Mutating a minibinder against a Chloroflexota response regulator

The target is a response regulator from Chloroflexota, or possibly one domain of it: MESILMLNATAPPHTYTVVCLEDDYDLARLIEITLRFASTVVYVAHDGIHGLQLIRQHHPDLILLDLGLPGLNGLEVYAAIQNDPDLRDIPVFILTAIPSENYHDTHQALIDQAKAYIVKPFSVHALRDMLQSFLQHSA

The starting binder is: PSEEVLELIEDIKEYLDEAAKQDVKNIRKSVRENGDGITEEELDEMEVLILRSFPKQFRKIKKYILEIAAELERQ

This is the structural model for those sequences.
């Protein structure tokens, strides 16, 4: 019920948990398949409110955050994460169609705290390599 | 929008379309070499998803380019 998609029924002792906030269902599914490595469990939210619920519930090892979310937008989600001492140390990769230099100065300091800023469209192969390297070296 | 802006948009689309095709080739090679538990059915799904998601992502970029172009023409 709360675990919609577990990658392994017989998961190894080290399972990486990722929460992905992405409103495009095709891209979210693609990311989910792409993260099928190193015993990774991916939870997907298509809006910011559900995304924050999953983040609080699962305390993931990594958050993939689209800034262009409907409802509670991605900048508001990121601010909520940074303002919560239980969540602000969780690494965030930003995935967005908007180049980082186009954000207002008040948002730039927040965006600068992200571990990565990835502009869409991106290479799925390159994303997979980046995430694999990050999770294997950070865990 | 000017012919130059429309040509730029088409050039970007062609570049990204070829990049998507190359991405499919690269991910297929990587998965087959690494054996990450991704099935052949899932690999075929990834190809469909990559090629289907490209136009959606590009449409957002195109809209942004056209908005900037319209802003500049008002000057």
């Amino acid at each position: 019920m709360e675990s919609i998609l577990m990658l392994n029924a017989t998961a190894p002792p080290h399972t990486y948990t990722v929460v992905c906030l992405e409103d495009d269902y095709d891209l979210a599914r693609l990311i989910e398949i792409t993260l099928r490595f190193a015993s990774t469990v991916v939870y997907v939210a298509h809006d910011g409110i559900h995304g924050l619920q999953l983040i609080r519930q699962h305390h993931p090892d990594l958050i993939l955050l689209d800034l262009g979310l409907p409802g509670l937008n991605g900048l508001e989600v990121y601010a909520a994460i940074q303002n919560d001492p239980d969540l602000r140390d969780i690494p965030v990769f930003i995935l967005t169609a908007i180049p980082s230099e186009n954000y207002h100065d008040t948002h730039q300091a927040l965006i600068d705290q992200a571990k990565a800023y990835i502009v869409k469209p991106f290479s799925v192969h390159a994303l997979r390599d980046m995430l694999q390297s990050f999770l294997q070296h950070s865990a | 929008p000017s012919e130059e802006v429309l040509e730029l948009i088409e050039d970007i689309k062609e570049y990204l379309d070829e990049a998507a095709k190359q991405d499919v080739k690269n991910i297929r090679k990587s998965v087959r070499e690494n054996g990450d538990g991704i099935t052949e059915e899932e690999l075929d799904e990834m190809e469909v998803l990559i090629l289907r998601s490209f136009p959606k992502q590009f449409r957002k970029i195109k809209k942004y380019i056209l908005e900037i172009a319209a802003e500049l023409e008002r000057q």

All structures and outcomes here are computed predictions, and none comes from an experiment.

1. Problem: What happens when the starting binder's second helix takes tyrosine in place of both Glu42 and Glu45, and arginine in place of Gln57? Solution: The predicted effect on binding is strongly negative, so the starting design remains the current lead. Glu42 and Glu45 form salt bridges with the target's Arg36 and Arg29, respectively, while Gln57 rests against its Lys120 and Pro121. The variant cannot be placed reliably. Losing the acids and adding a positive charge near a lysine could both contribute.

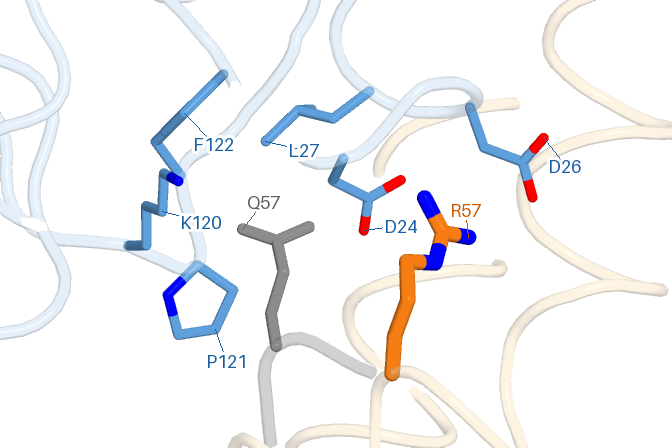
Arginine in place of Gln57, overlaid on the earlier pose near target Asp24, Lys120 and Pro121, with the old side chain gray, the new one orange and target residues blue. Here and below, any dashes link polar atoms that lie close in one sampled model; the discussion ignores those that don't recur across predictions.

2. Problem: How does the binder fare with aspartate in place of Asn26, in its first helix? Solution: Predicted binding is essentially unchanged, and the mutation is dropped. Both side chains lie against the target's His125, probably because their shapes are so alike. Elsewhere, binder Tyr64 loses a hydrogen bond to target Asn102 at no apparent cost.

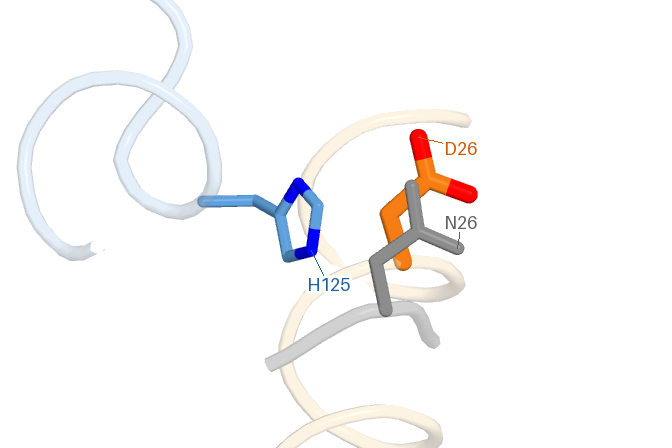
Aspartate in place of Asn26, beside target His125.

3. Problem: What comes of glutamate in place of Leu49, in the second helix? Solution: This is predicted to impair binding severely, and the current lead stays. Leucine nestles among the target's Asp26, Arg29 and Leu30, whereas the glutamate variant yields no dependable complex. Although Arg29 might seem a partner for an acid, glutamate probably sacrifices nonpolar packing and brings a negative charge too near Asp26.

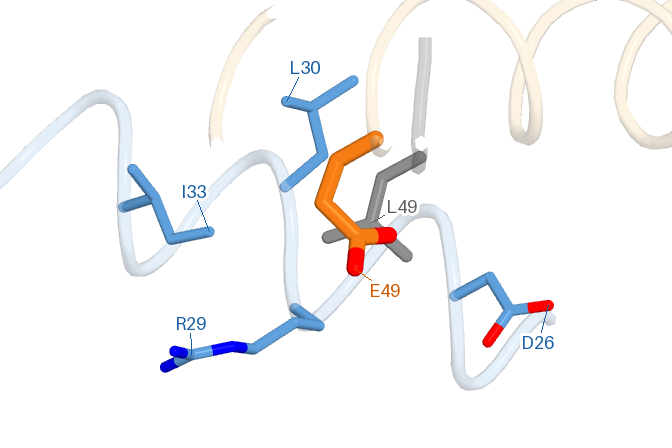
Glutamate in place of Leu49, with target Asp26, Arg29, Leu30 and Ile33.

4. Problem: What is the effect of methionine in place of Asp17, in the first helix? Solution: It is predicted to improve binding, and the variant becomes the current lead. Neither residue keeps up a contact with the target. Elsewhere, binder Arg52 gains packing against target Asp26, and binder Lys60 against target Ala97. Methionine generally suits helices better than aspartate does, but the local contacts do not explain the gain.

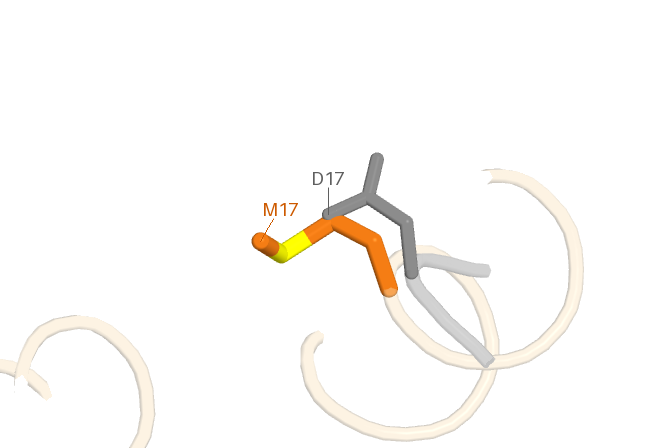
Methionine in place of Asp17, with no target residue near enough to show.

5. Problem: How does the second helix take glutamine in place of Glu45, arginine in place of Leu49 and asparagine in place of Lys56? Solution: Predicted binding falls sharply, and the set is discarded. The mutations remove the charge that pairs Glu45 with target Arg29, the leucine that covers target Leu30, and the charge that pairs Lys56 with target Asp24 and Asp26. No trustworthy binding arrangement emerges, and the loss cannot be assigned to any one change.

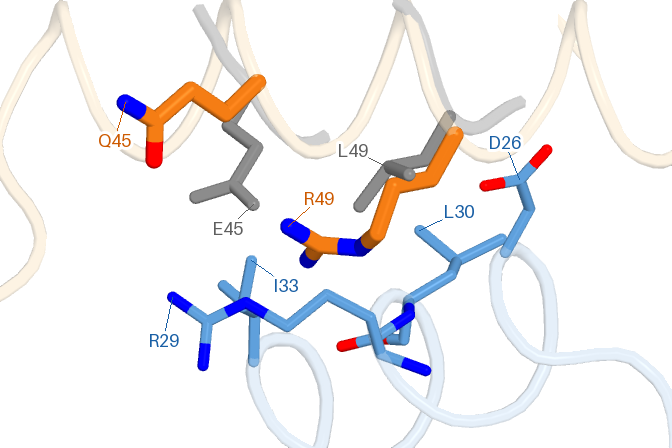
Arginine in place of Leu49 and glutamine in place of Glu45, overlaid on the earlier pose near target Asp26, Arg29, Leu30 and Ile33.

6. Problem: What does arginine in place of Glu45 do on its own? Solution: The predicted effect is large and negative, so glutamate stays. Arginine still reaches the target's Ile33, but the salt bridge with Arg29 gives way to neighbouring positive charges. Binder Ile38 also leaves Ile33, and a new hydrogen bond from binder Gln57 to target Asp24 does not compensate. Position 45 appears to need its negative charge.

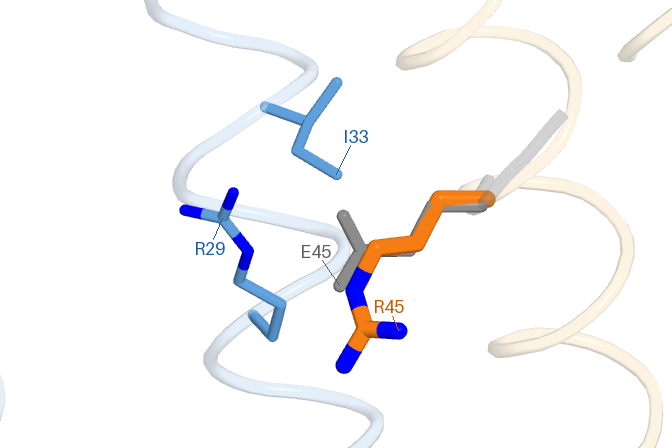
Arginine in place of Glu45, near target Arg29 and Ile33.

7. Problem: What follows from alanine in place of Pro55, tryptophan in place of Gln57 and arginine in place of Tyr64, all in the second helix? Solution: Together they are predicted to improve binding greatly, and all join Met17 in the current lead. Gln57 by now touches only the target's Leu27, while tryptophan spreads across Leu27, Lys120, Pro121 and Phe122. Position 55 has no lasting target contact with either residue, and Arg64 gives up the tyrosine's contact with target Pro99. The packing gained in trial 4 also disappears. A broad ring covering a largely nonpolar patch is a plausible cause, and removing proline may steady the helix, but neither change is tested alone.

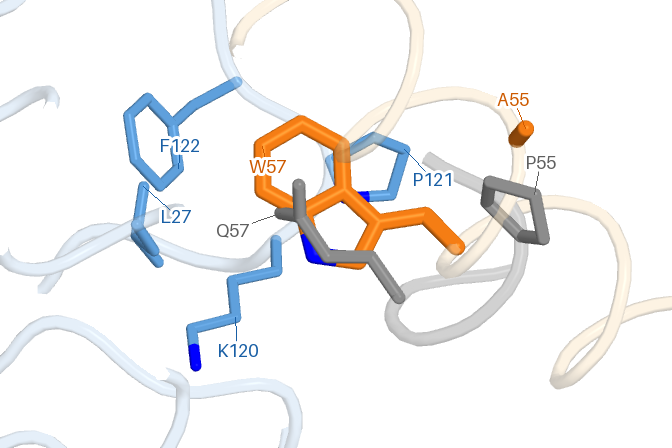
Tryptophan in place of Gln57 and alanine in place of Pro55, with target Leu27, Lys120, Pro121 and Phe122.

8. Problem: How does tyrosine in place of Leu49 compare with the current lead? Solution: Binding is predicted to be much weaker, and leucine is kept. Tyrosine meets the same target residues, Asp26, Arg29 and Leu30, but binder Glu45 loses its packing against target Arg29 and binder Ile27 comes away from target Val124. Taken with the charged replacements, this suggests a site that needs a nonpolar side chain of modest size.

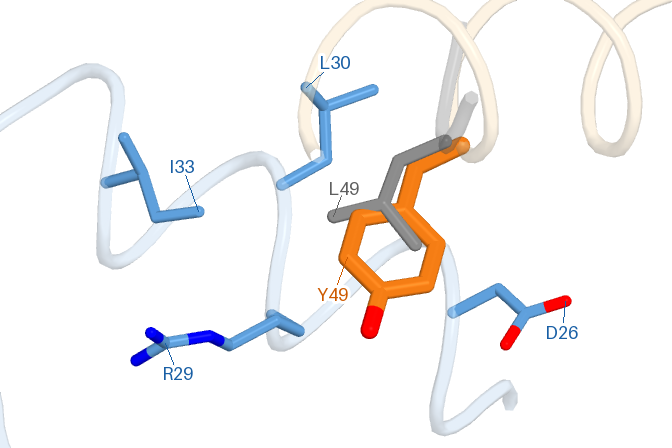
Tyrosine in place of Leu49, among target Asp26, Arg29, Leu30 and Ile33.

9. Problem: What happens with aspartate in place of Met17, restoring the original residue? Solution: The predicted effect is neutral, and the current lead keeps methionine. Again, neither side chain engages the target. The benefit seen in trial 4 may depend on the surrounding sequence, or may reflect variation between predictions.

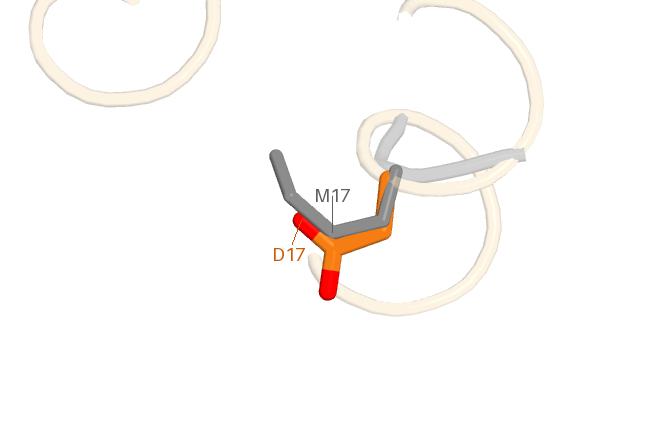
Aspartate in place of Met17, with no target residue close enough to draw.

10. Problem: What results from glutamate in place of Asp23 and phenylalanine in place of Ile27, in the first helix, along with glutamine in place of Glu45? Solution: The combination is predicted to impair binding heavily and is set aside. Glu23 keeps hydrogen bonds to the target's Ser123 and the backbone of Val124, but loses the one to the backbone of His125. Phe27 abandons the isoleucine's contacts with Val124 and His125, and Gln45 only grazes Arg29 and Ile33, without a salt bridge. Binder Asn26, Ile50 and Ile61 lose contacts too. The larger side chains may unseat the first helix, though the lost charge could matter as much.

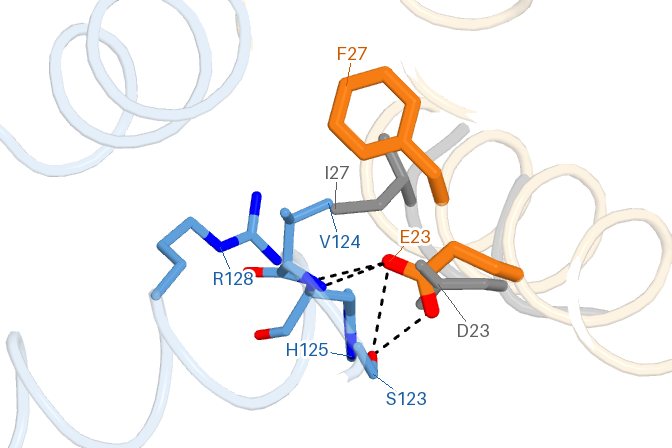
Glutamate in place of Asp23 and phenylalanine in place of Ile27, near target Ser123, Val124 and His125.

11. Problem: What does threonine in place of Ser53, in the second helix, do? Solution: It leaves predicted binding about level and is not adopted. Serine just brushes the target's Leu27 and Leu30, and threonine adds only a faint contact with Asp26. The extra methyl group seems to fit without gaining useful packing.

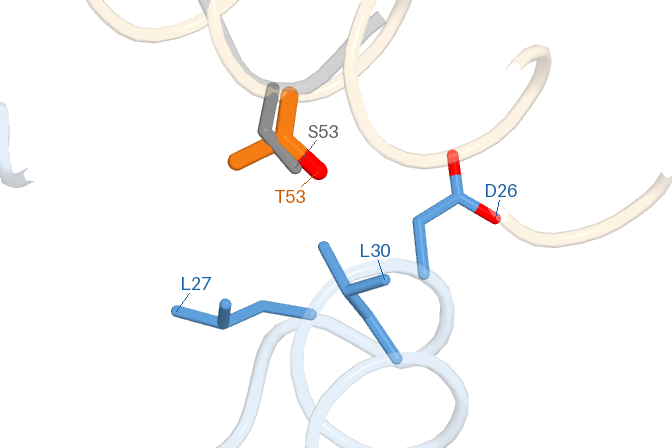
Threonine in place of Ser53, near target Asp26, Leu27 and Leu30.

12. Problem: How does the design respond to arginine in place of Glu7, early in the first helix? Solution: No real change in binding is predicted, so the current lead stands. Neither residue holds a contact with the target, which probably explains why this charge reversal is tolerated while the one at position 45 is not.

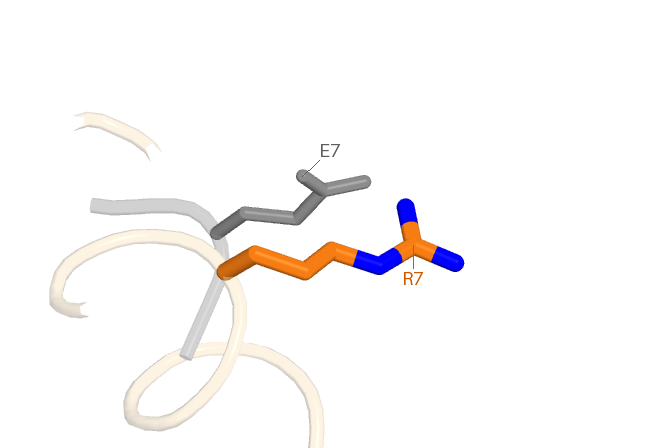
Arginine in place of Glu7, with no target residue within drawing range.

13. Problem: What comes of phenylalanine in place of Leu16 in the first helix, with tryptophan in place of Met46 and asparagine in place of Lys56 in the second? Solution: A steep drop in binding is predicted, and none is retained. Phe16 touches the target's Pro121, as leucine does. Trp46 keeps Ile33 and Thr34, hydrogen-bonds to the latter and reaches Phe37, but loses Leu30. Asn56 has only a hydrogen bond to Asp24 where lysine forms salt bridges with Asp24 and Asp26. Nearby, binder Phe54 gains contact with Pro121 as Ile61 loses it. The new contacts apparently do not repay the lost packing and charge pairing, though each mutation's share is unknown.

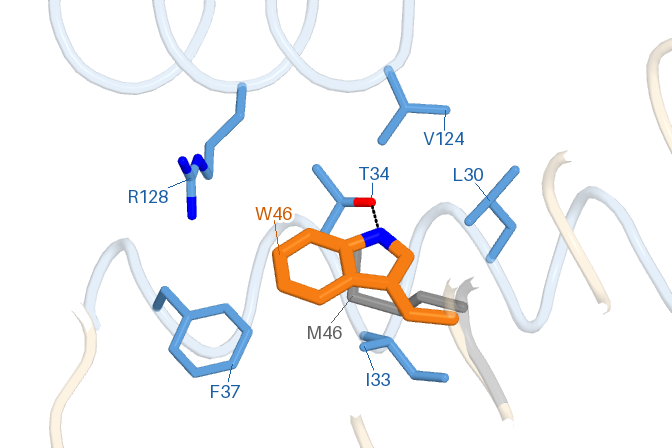
Tryptophan in place of Met46, with target Leu30, Ile33, Thr34 and Phe37.

14. Problem: What is the result of glutamine in place of Asp23, asparagine in place of Met46 and alanine in place of Lys56? Solution: The predicted effect is again strongly negative, leaving the current lead unchanged. Asp23 hydrogen-bonds to the target's Ser123 and the backbone of Val124 and His125, a typical role for aspartate at the start of a partner's helix. Met46 covers target Leu30, Ile33 and Thr34, and Lys56 pairs with the target's aspartates. With all of them replaced, the binder finds no credible placement, so their separate importance is unresolved.

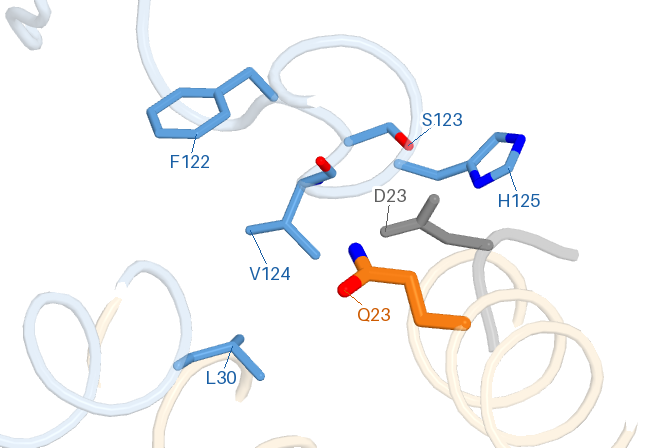
Glutamine in place of Asp23, near target Ser123, Val124 and His125.

15. Problem: How does methionine in place of Ile61, in the second helix, fare? Solution: It is predicted to impair binding, and isoleucine stays. Isoleucine sits against the target's Pro121, a contact methionine fails to hold. Binder Phe54 gains contact with that proline, but Leu16 loses it, Trp57 leaves target Leu27 and Ile27 leaves target Val124. The branched, less flexible isoleucine may help organize this nonpolar cluster.

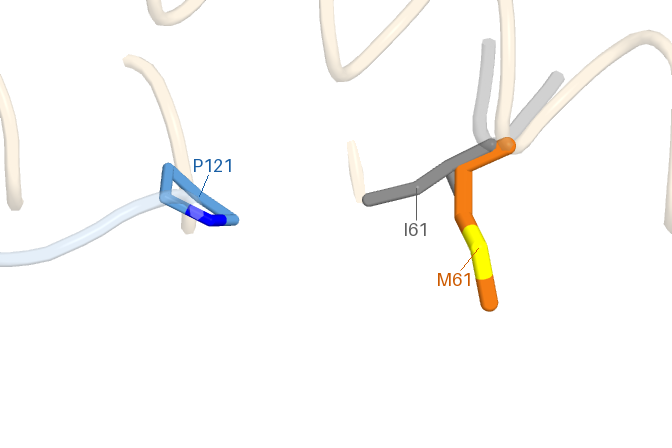
Methionine in place of Ile61, near target Pro121.

16. Problem: What happens with alanine in place of Asn34 in the first helix, plus leucine in place of Phe54 and asparagine in place of Trp57 in the second? Solution: Predicted binding suffers badly, and the variant is dropped. Position 34 skims the target's Arg128 either way. Leu54 loses the phenylalanine's light contact with Pro121 and Phe122, and Asn57 retains only a trace of the tryptophan's broad coverage, at Pro121. Binder Leu16, Ile27 and Ile61 also lose their contacts with Pro121 or Val124. This fits an important role for the aromatic rings, without distinguishing between them.

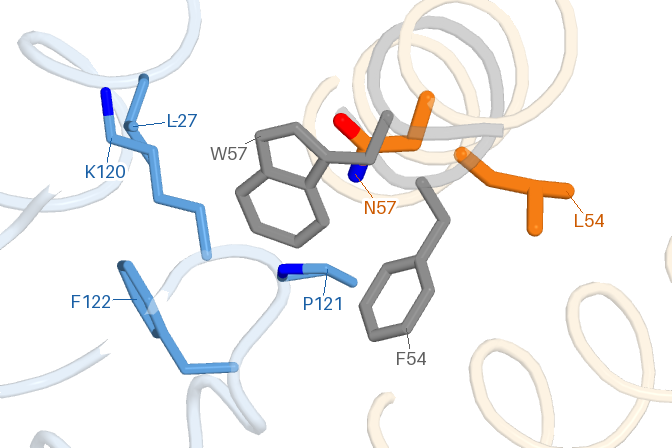
Asparagine in place of Trp57 and leucine in place of Phe54, with target Leu27, Lys120, Pro121 and Phe122.

17. Problem: What is the effect of lysine in place of Glu42? Solution: The predicted effect is negative, so glutamate remains. The salt bridge with the target's Arg36 disappears, and lysine lies against Ile33 with its positive charge close to Arg29. Binder Asp36, Ile38 and Glu45 lose some packing as well. As at position 45, the target's arginines appear to favor an acid.

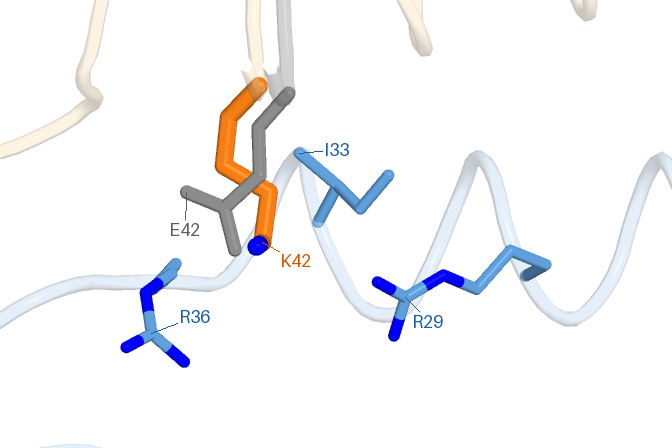
Lysine in place of Glu42, near target Arg29, Ile33 and Arg36.

18. Problem: What does isoleucine in place of Phe54 do by itself? Solution: It is predicted to impair binding greatly and is not kept. Phenylalanine makes only glancing contact with the target's Pro121 and Phe122, and isoleucine only with Pro121. However, binder Trp57 loses target Leu27 and Phe122, and binder Leu16 loses Pro121. Phe54 therefore seems to support its neighbours, which would also fit the loss with leucine in trial 16.

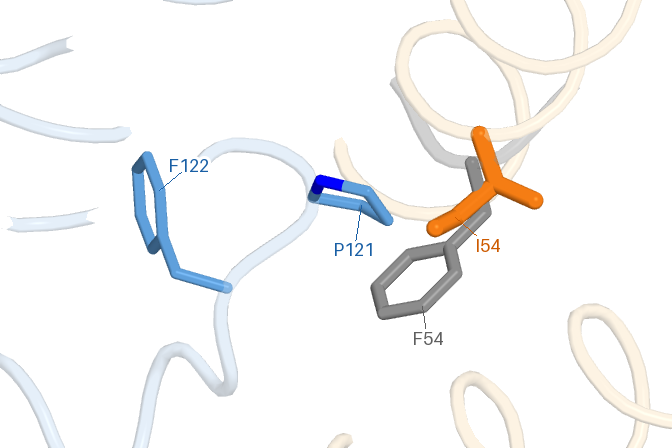
Isoleucine in place of Phe54, beside target Pro121 and Phe122.

The best design overall comes from trial 7 and carries Met17, Ala55, Trp57 and Arg64. It has a confidently modelled interface and is predicted to bind far better than the starting binder.

Its sequence is: PSEEVLELIEDIKEYLMEAAKQDVKNIRKSVRENGDGITEEELDEMEVLILRSFAKWFRKIKKRILEIAAELERQ

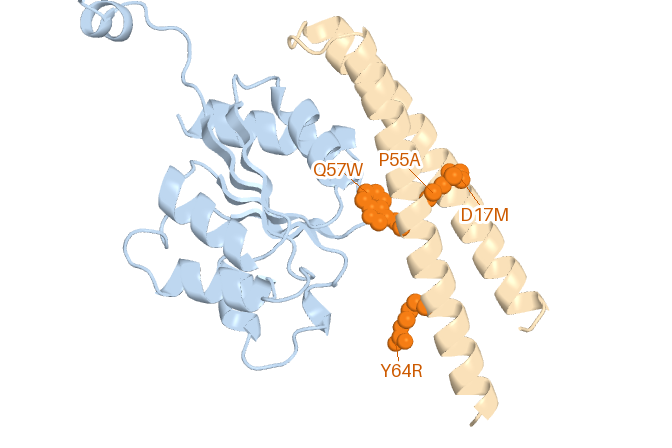
The final complex, with the target pale blue, the binder pale orange and side chains that differ from the start as orange spheres.

Against this target, the predictions favor nonpolar packing bordered by matched charges. The target's Leu27, Lys120, Pro121 and Phe122 suit a broad aromatic at binder position 57, apparently supported by Phe54, Ile61 and Leu16. The target helix bearing Leu30 and Ile33 suits binder Leu49, with Met46 and Ile50 alongside.

Around that core, the predictions favor binder acids at 42 and 45, facing target Arg36 and Arg29. The best design also pairs binder Asp36 with target Arg128, and binder Arg52 and Lys56 with the acidic patch of target Asp24 and Asp26. Binder Asp23 and Ile27 hold the target stretch from Ser123 to His125. The evidence for positions 16, 23, 27, 46, 56 and 57 comes from combined mutations, and 36, 50 and 52 are untested.

The changes to avoid, by these predictions, are positive charges at 42 or 45, a charged or bulky residue at 49, a smaller aliphatic residue at 54 and methionine at 61. Positions 7, 26 and 53 tolerate the substitutions tried without a predicted gain, and the benefit of Met17 is uncertain.